Minibinder mutants against a 4-fold beta flower domain-containing protein

Target, a 4-fold beta flower domain-containing protein: MTKLWTWSGKFFGYRDGDNLWTYTGNHIGKLKGDIVFDKTGMYIGEIKSEKRLIFHMSHINRTLSPFSPHPRRATISRYSDYPGYAMYAGYKDFDYKKYLE

Starting binder: QYYYFESVGEGLLFYYFDPEADAKFVKQNPDAMIAYLERALREIEADDEDARAIKRGLREQLQMLKMMKNMSEEEIEEYFRSLQ

Predicted starting complex, target first:
């Protein structure tokens, strides 16, 4: 399992194989390489800089086959946040609030 | 929302809308961004695998900003356009 933070440094959850889980146990995405897709197959972000989730605005047209989420898992510890990274043109932070709040 | 930086936790976050304006913003305040990243790098005392990955990311961004200090606004704008 690989712990993942947003670009701004909020702990989000983890990658387990080709699946993205929130720390609250929700299966919210599937990965192809480092590219993250939601259950409808729509691009929702990507892993950049090893452990950071980010959204590349020009990649929004990427798609994957739809999938059925796995059952909810147990909540894991919410690890400490880290300092955020400076943002680049054409990117924005991963929209973590819709999956955690 | 054109430009702002936002502290999220201990992070520094910018929102950019276009390469020309982004280049001007970087040239106005590169030392503040560099100082933030240098401080963040020093304050991470842990040395586990997660902490090492985060430090590599911070060093990468620091190197990029130092490079941009020596670039013209036009060169920075072209760099940002290449990321789109």
């Amino acid at each position: 399992m690989t712990k993942l933070w947003t670009w701004s440094g909020k702990f989000f959850g983890y990658r387990d194989g080709d699946n993205l889980w929130t720390y609250t146990g929700n299966h919210i995405g599937k990965l192809k390489g480092d590219i993250v897709f939601d259950k409808t197959g729509m691009y929702i972000g990507e892993i950049k800089s090893e452990k950071r989730l980010i959204f590349h605005m020009s990649h929004i047209n990427r798609t994957l086959s739809p999938f059925s989420p796995h059952p909810r898992r147990a909540t894991i510890s919410r690890y400490s946040d880290y300092p955020g990274y400076a943002m680049y043109a054409g990117y924005k932070d991963f929209d973590y609030k819709k999956y955690l709040e | 929302q054109y430009y702002y930086f936002e502290s999220v936790g201990e992070g520094l976050l910018f929102y950019y809308f276009d390469p020309e304006a982004d280049a001007k913003f970087v040239k106005q305040n590169p030392d503040a961004m560099i100082a933030y990243l240098e401080r963040a790098l020093r304050e991470i005392e842990a040395d586990d695998e997660d902490a090492r990955a985060i430090k590599r990311g911070l060093r990468e961004q620091l190197q990029m900003l130092k490079m941009m200090k020596n670039m013209s606004e036009e060169e920075i704008e072209e760099y940002f356009r290449s990321l789109q």

All structures and binding effects described here were computed, and none was measured in an experiment.

The first mutant carried Leu13→Tyr in a binder loop, where the leucine only grazed target Tyr85 and Met87. It outperformed the starting binder in silico and became the working design. The tyrosine made no steady contact with the target, although the binder shifted its position. The contacts did not explain the gain, which may have been indirect.

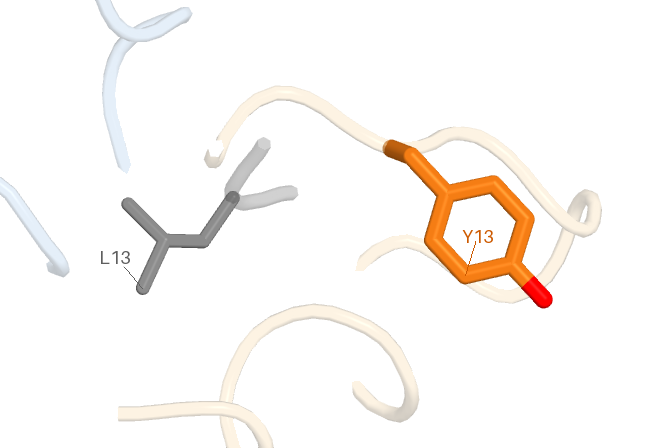
Leu13→Tyr, with the old binder laid onto the new pose, the old side chain gray and the new one orange; target residues, blue in close-ups, are too distant to be drawn here. Dashes in these pictures mark polar contacts in a single prediction; some don't hold up in repeat predictions, and the text doesn't count them.

Leu58→Asp changed a residue of binder helix 3 that rested against target Tyr85. The predicted effect was strongly negative, and the change was dropped. The mutant could not be placed reliably on the target. A likely reason is that aspartate removed a hydrophobic contact and put a charge where it would be costly to bury.

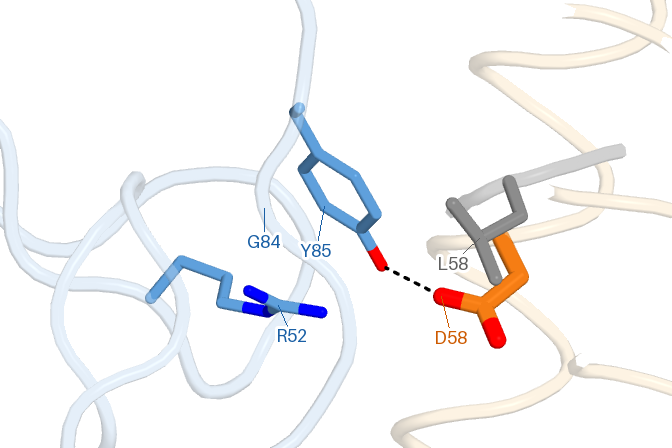
Leu58→Asp, with target Arg52, Gly84 and Tyr85.

Ile44→Val shortened a binder loop residue that lay against target Tyr82 and Pro83. The mutant was level with the working design by the score and was not kept. Valine held both contacts, while binder Phe80 lost its contact with target Ala89. The extra carbon of isoleucine apparently contributed little.

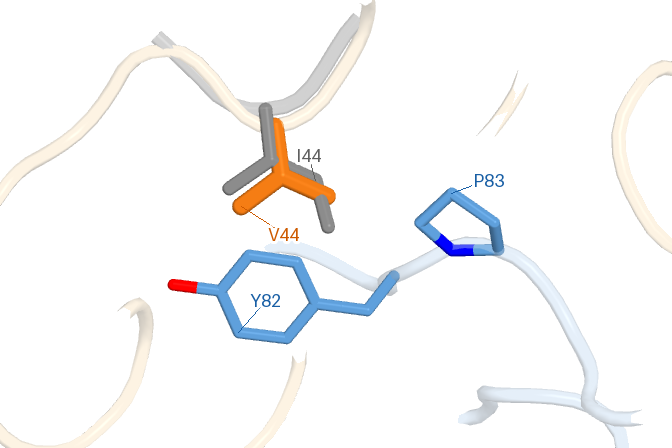
Ile44→Val, with target Tyr82 and Pro83.

Leu58→Phe replaced the helix 3 leucine beside target Tyr85 with an aromatic residue. This mutant was expected to be a stronger binder and became the working design. The ring reached target Pro83 and Gly84 as well as Tyr85. The pose shifted, separating binder Ile44 from target Pro83 and binder Phe80 from target Ala89. Broader nonpolar coverage of the target loop probably outweighed those losses.

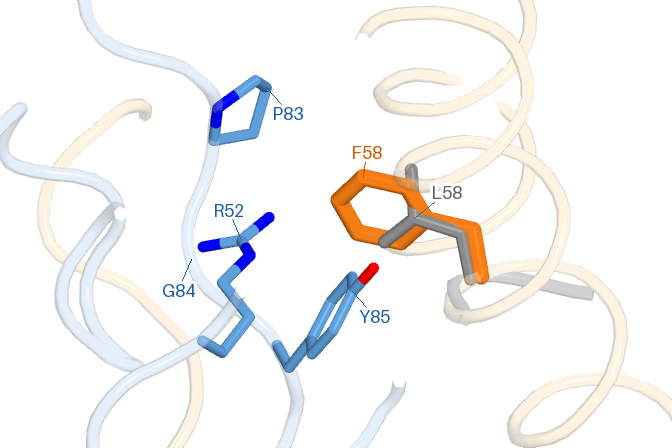
Leu58→Phe, with target Arg52, Pro83, Gly84 and Tyr85.

Gly9→Gln and Gln61→Met came together. Binder Gly9, in a loop, had no steady target contact, whereas Gln61 in helix 3 touched target Tyr85 and Ala86 and hydrogen-bonded to target Tyr88 and the Ala86 backbone. The pair underperformed in silico and was discarded. In a shifted pose, Gln9 remained free of the target, and Met61 touched target Trp7, Tyr85, Ala86 and Tyr88 without the hydrogen bonds. Losing those bonds is a plausible cause, but the two changes were not tested separately.

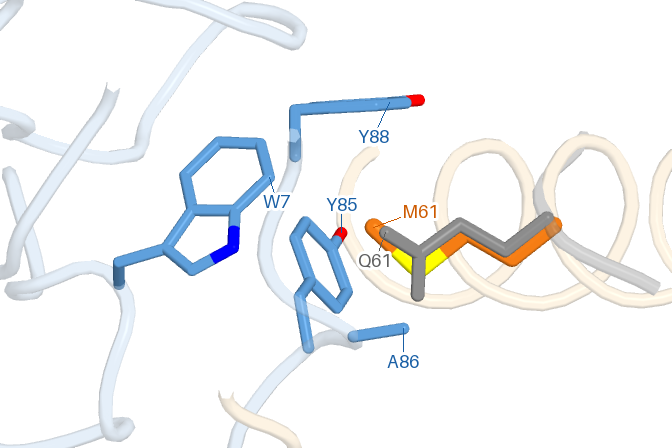
Gln61→Met, with target Trp7, Tyr85, Ala86 and Tyr88.

Tyr13→His altered the binder loop tyrosine, which by now leaned on target Met87. The predicted effect was neutral, and tyrosine stayed. Histidine only brushed Met87, and the pose moved, suggesting that close contact from this position was not essential.

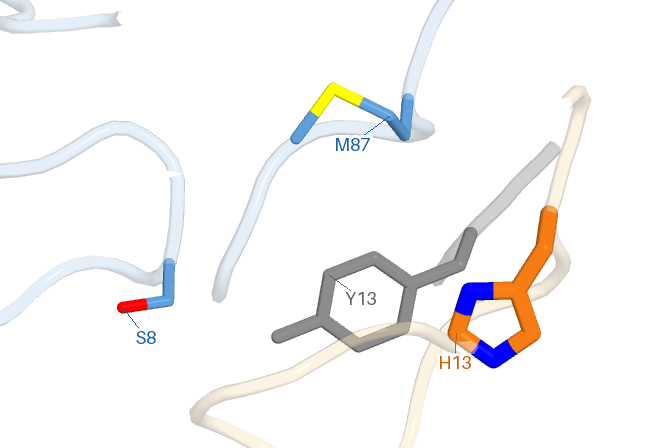
Tyr13→His, with target Ser8 and Met87.

Gln61→Lys exchanged the helix 3 glutamine that touched target Tyr85 and hydrogen-bonded to target Ala86 and Tyr88. The mutant was far inferior by the score and was rejected. No dependable bound arrangement emerged. Glutamine's neutral amide can both donate and accept hydrogen bonds, while lysine is charged and only donates. Together with the methionine mutant, this suggested that the site favors the amide.

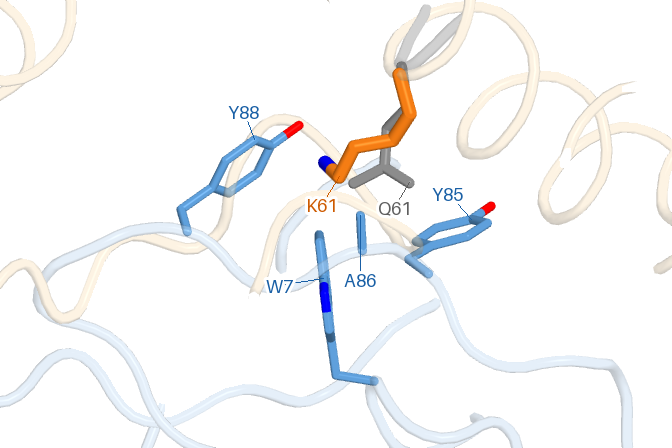
Gln61→Lys, with the mutant laid onto the earlier design's pose beside target Trp7, Tyr85, Ala86 and Tyr88.

Pro19→Phe and Asp22→His were made together in binder helix 2. The proline had no steady target contact, and the aspartate only skimmed target Ala89. The predicted effect was positive, and both changes entered the working design. Phe19 settled against target Ala89, while His22 touched target Tyr88 and Ala89 and hydrogen-bonded to the Ala89 backbone. The binder's C-terminal end also engaged: Phe80 met target Tyr88, the Leu83 backbone hydrogen-bonded to target Tyr91, and Gln84 hydrogen-bonded to target His56. The wider interface probably accounted for the gain, though neither change could be credited alone.

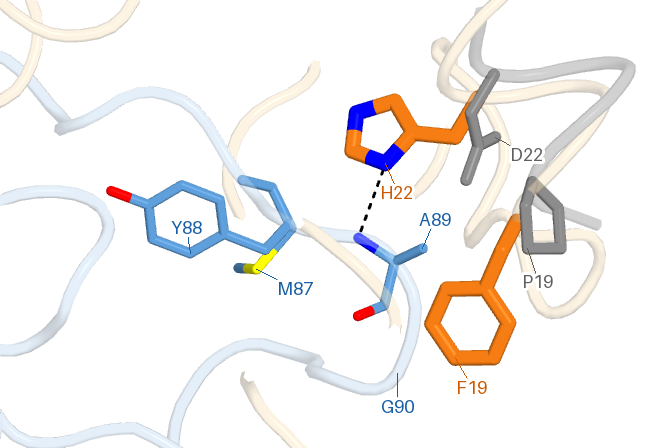
Pro19→Phe and Asp22→His, with target Met87, Tyr88, Ala89 and Gly90.

Ala46→Glu added a charge at a binder loop position with no steady target contact. The mutant performed about the same in silico and was not adopted. Glutamate made only glancing contact with target Tyr82, so its charge probably stayed in solvent.

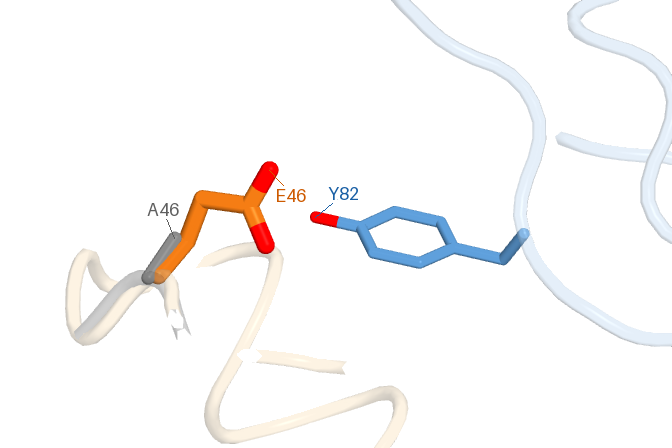
Ala46→Glu, with target Tyr82.

Tyr16→Ser and Leu83→Ser trimmed two binder side chains. Tyr16, in a loop, lay against target Ala89, and Leu83, in helix 4, touched target Tyr88 and made a backbone hydrogen bond to target Tyr91. The mutant was expected to be a weaker binder and was set aside. Ser16 only grazed target Met57 and Gly90, and Ser83 had no lasting contact. Binder Tyr15 also parted from target Met87, and binder Phe80 from target Tyr88. The small polar serines probably covered this loop less well, but the share of each was unknown.

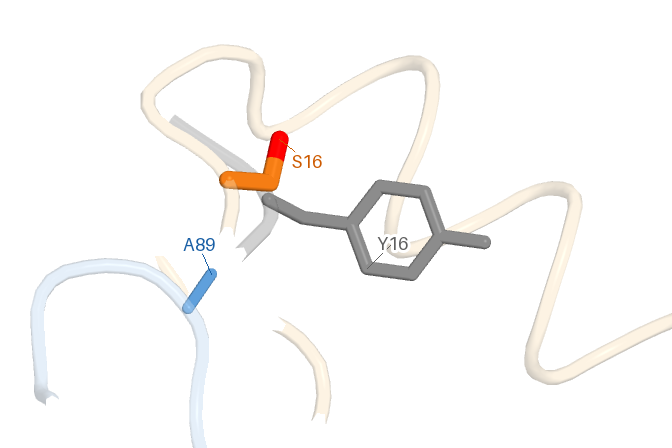
Tyr16→Ser, with target Ala89.

Phe19→Arg replaced the helix 2 ring that sat against target Ala89. It underperformed the working design in silico, so phenylalanine was retained. Arginine scarcely reached Ala89. Binder His22 lost its hydrogen bond to that residue's backbone, and binder Leu83 lost its contacts with target Tyr88 and Tyr91. A nonpolar ring likely suits the alanine methyl group better than a flexible charged chain does, and may steady the surrounding contacts.

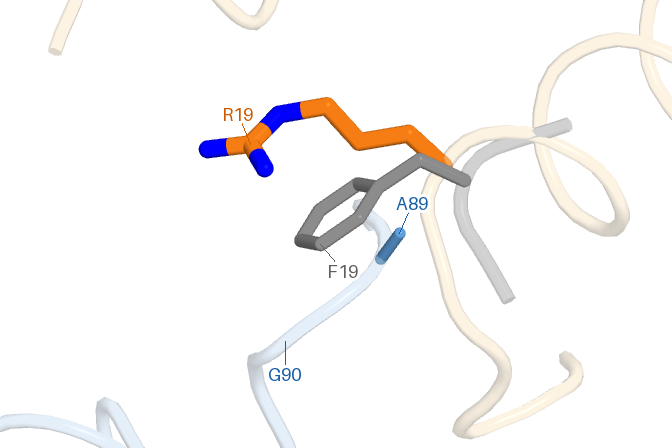
Phe19→Arg, with target Ala89 and Gly90.

Lys24→Arg changed a helix 2 residue that made no steady contact with the target. The score was essentially unchanged, and lysine remained. Arginine did not engage the target either, consistent with a charge-preserving swap outside the interface.

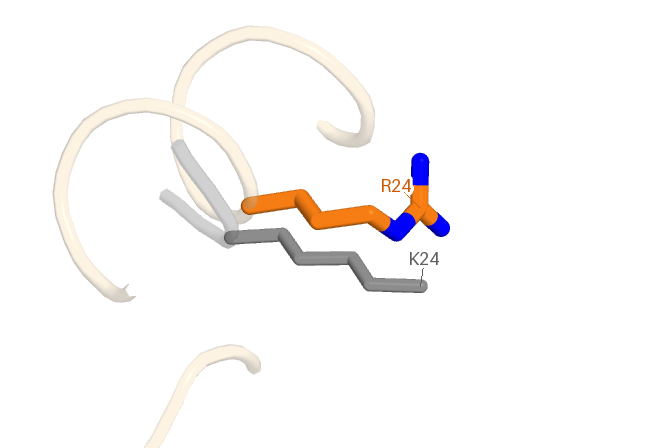
Lys24→Arg, with no target residue close enough to be drawn.

Phe17→Arg removed a binder loop ring that rested on target Met57. Predicted binding was about the same, and the working design stood. Arginine found no steady partner. Binder Tyr15 lost contact with target Met87, binder Leu83 left target Tyr88, and binder His22 lost its hydrogen bond to target Ala89. A new hydrogen bond from the backbone of binder Gln84 to target Ser58 may have compensated, or the lost contacts may have counted for little.

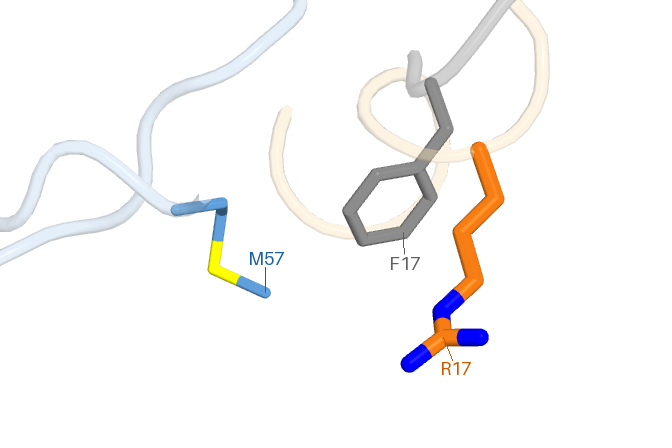
Phe17→Arg, with target Met57.

Ile44→Tyr enlarged the binder loop residue that touched target Tyr82. The predicted effect was large and negative, and isoleucine was kept. Tyrosine still met Tyr82, but binder Phe58 lost contact with target Gly84. Since valine had been tolerated here, the bulky ring may have crowded the site, although the small difference in contacts did not fully explain so large a drop.

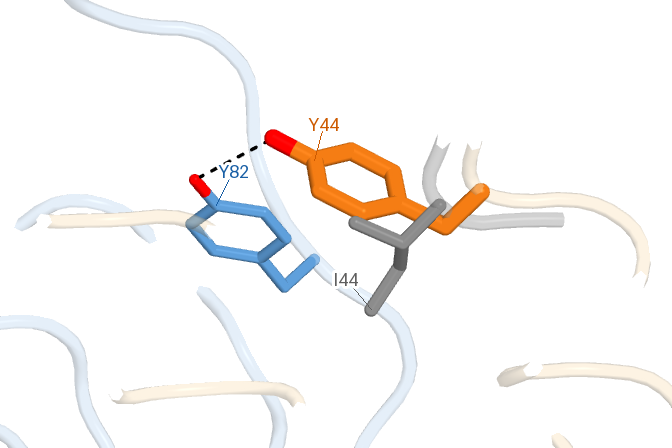
Ile44→Tyr, with target Tyr82.

His22→Ala cut back the helix 2 residue that touched target Tyr88 and Ala89 and hydrogen-bonded to the Ala89 backbone. The mutant roughly matched the working design in silico and was not carried forward. Alanine only brushed Ala89, and other contacts rearranged. Binder Phe14 replaced Tyr15 against target Met87, binder Phe80 moved from target Tyr88 to Ala89, and the backbone hydrogen bond of binder Leu83 switched from target Tyr91 to His56. The histidine thus seemed dispensable, hinting that Pro19→Phe had mattered more in the earlier pair.

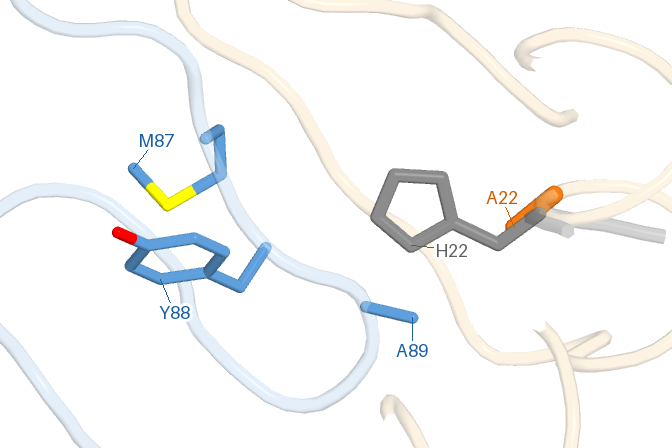
His22→Ala, with target Met87, Tyr88 and Ala89.

Phe17→Asp put an acidic residue in place of the binder loop ring beside target Met57. The mutant was neither superior nor inferior by the score, and phenylalanine stayed. Aspartate had no steady contact, but binder Tyr16 took over at Met57. The hydrogen bond from binder His22 moved from the backbone of target Ala89 to that of Met87, while binder Tyr15 left Met87 and binder Leu83 lost its bond to target Tyr91. With either charge tolerated, position 17 appeared to be peripheral.

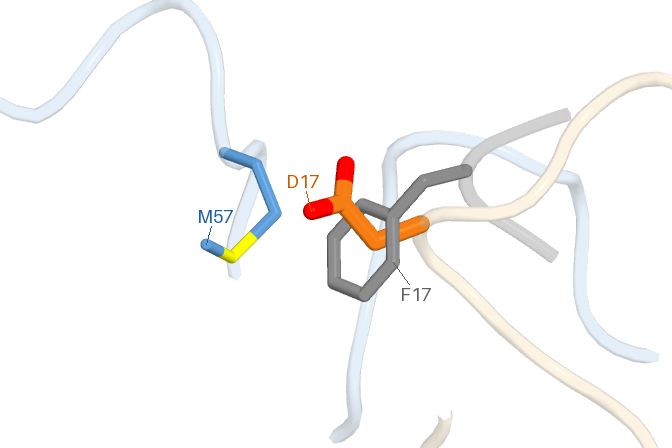
Phe17→Asp, with target Met57.

The best design overall combined Leu13→Tyr, Pro19→Phe, Asp22→His and Leu58→Phe. It was expected to be a much stronger binder than the starting design, and its interface was predicted with confidence.

Final binder: QYYYFESVGEGLYFYYFDFEAHAKFVKQNPDAMIAYLERALREIEADDEDARAIKRGFREQLQMLKMMKNMSEEEIEEYFRSLQ

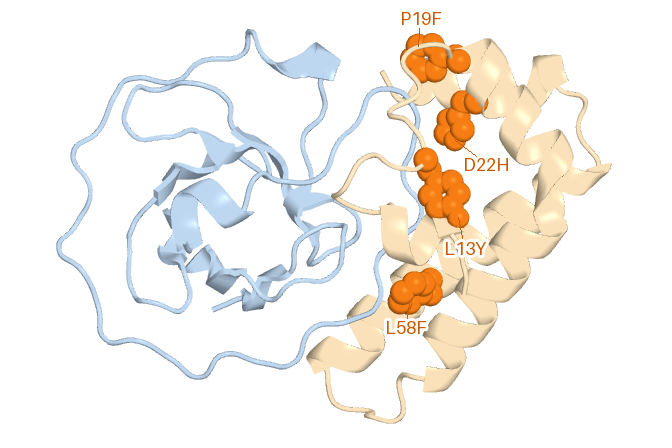
The whole final complex, with the target pale blue, the binder pale orange and the side chains that differ from the start as orange spheres.

The predictions favored a binder that covers the target loop from Tyr82 to Ala89 with well-fitted nonpolar side chains and neutral hydrogen-bonding groups. On the binder, that meant an aromatic ring at position 58 against target Pro83, Gly84 and Tyr85, glutamine at 61 bonded to target Ala86 and Tyr88, a compact branched residue at 44 beside target Tyr82, and phenylalanine at 19 against target Ala89. Large side chains at binder positions 16 and 83 were supported only as a pair, and tyrosine was preferred to leucine at 13 for unclear reasons. The final model also had salt bridges from binder Asp50 to target Lys3 and Lys51 and from binder Arg56 to target Glu50, but no mutant tested them.

Binder positions 17, 22, 24 and 46 tolerated the changes tried. The predictions argued against aspartate at 58, lysine at 61, arginine at 19 and a bulky tyrosine at 44, and less certainly against methionine at 61 and serine at 16 or 83.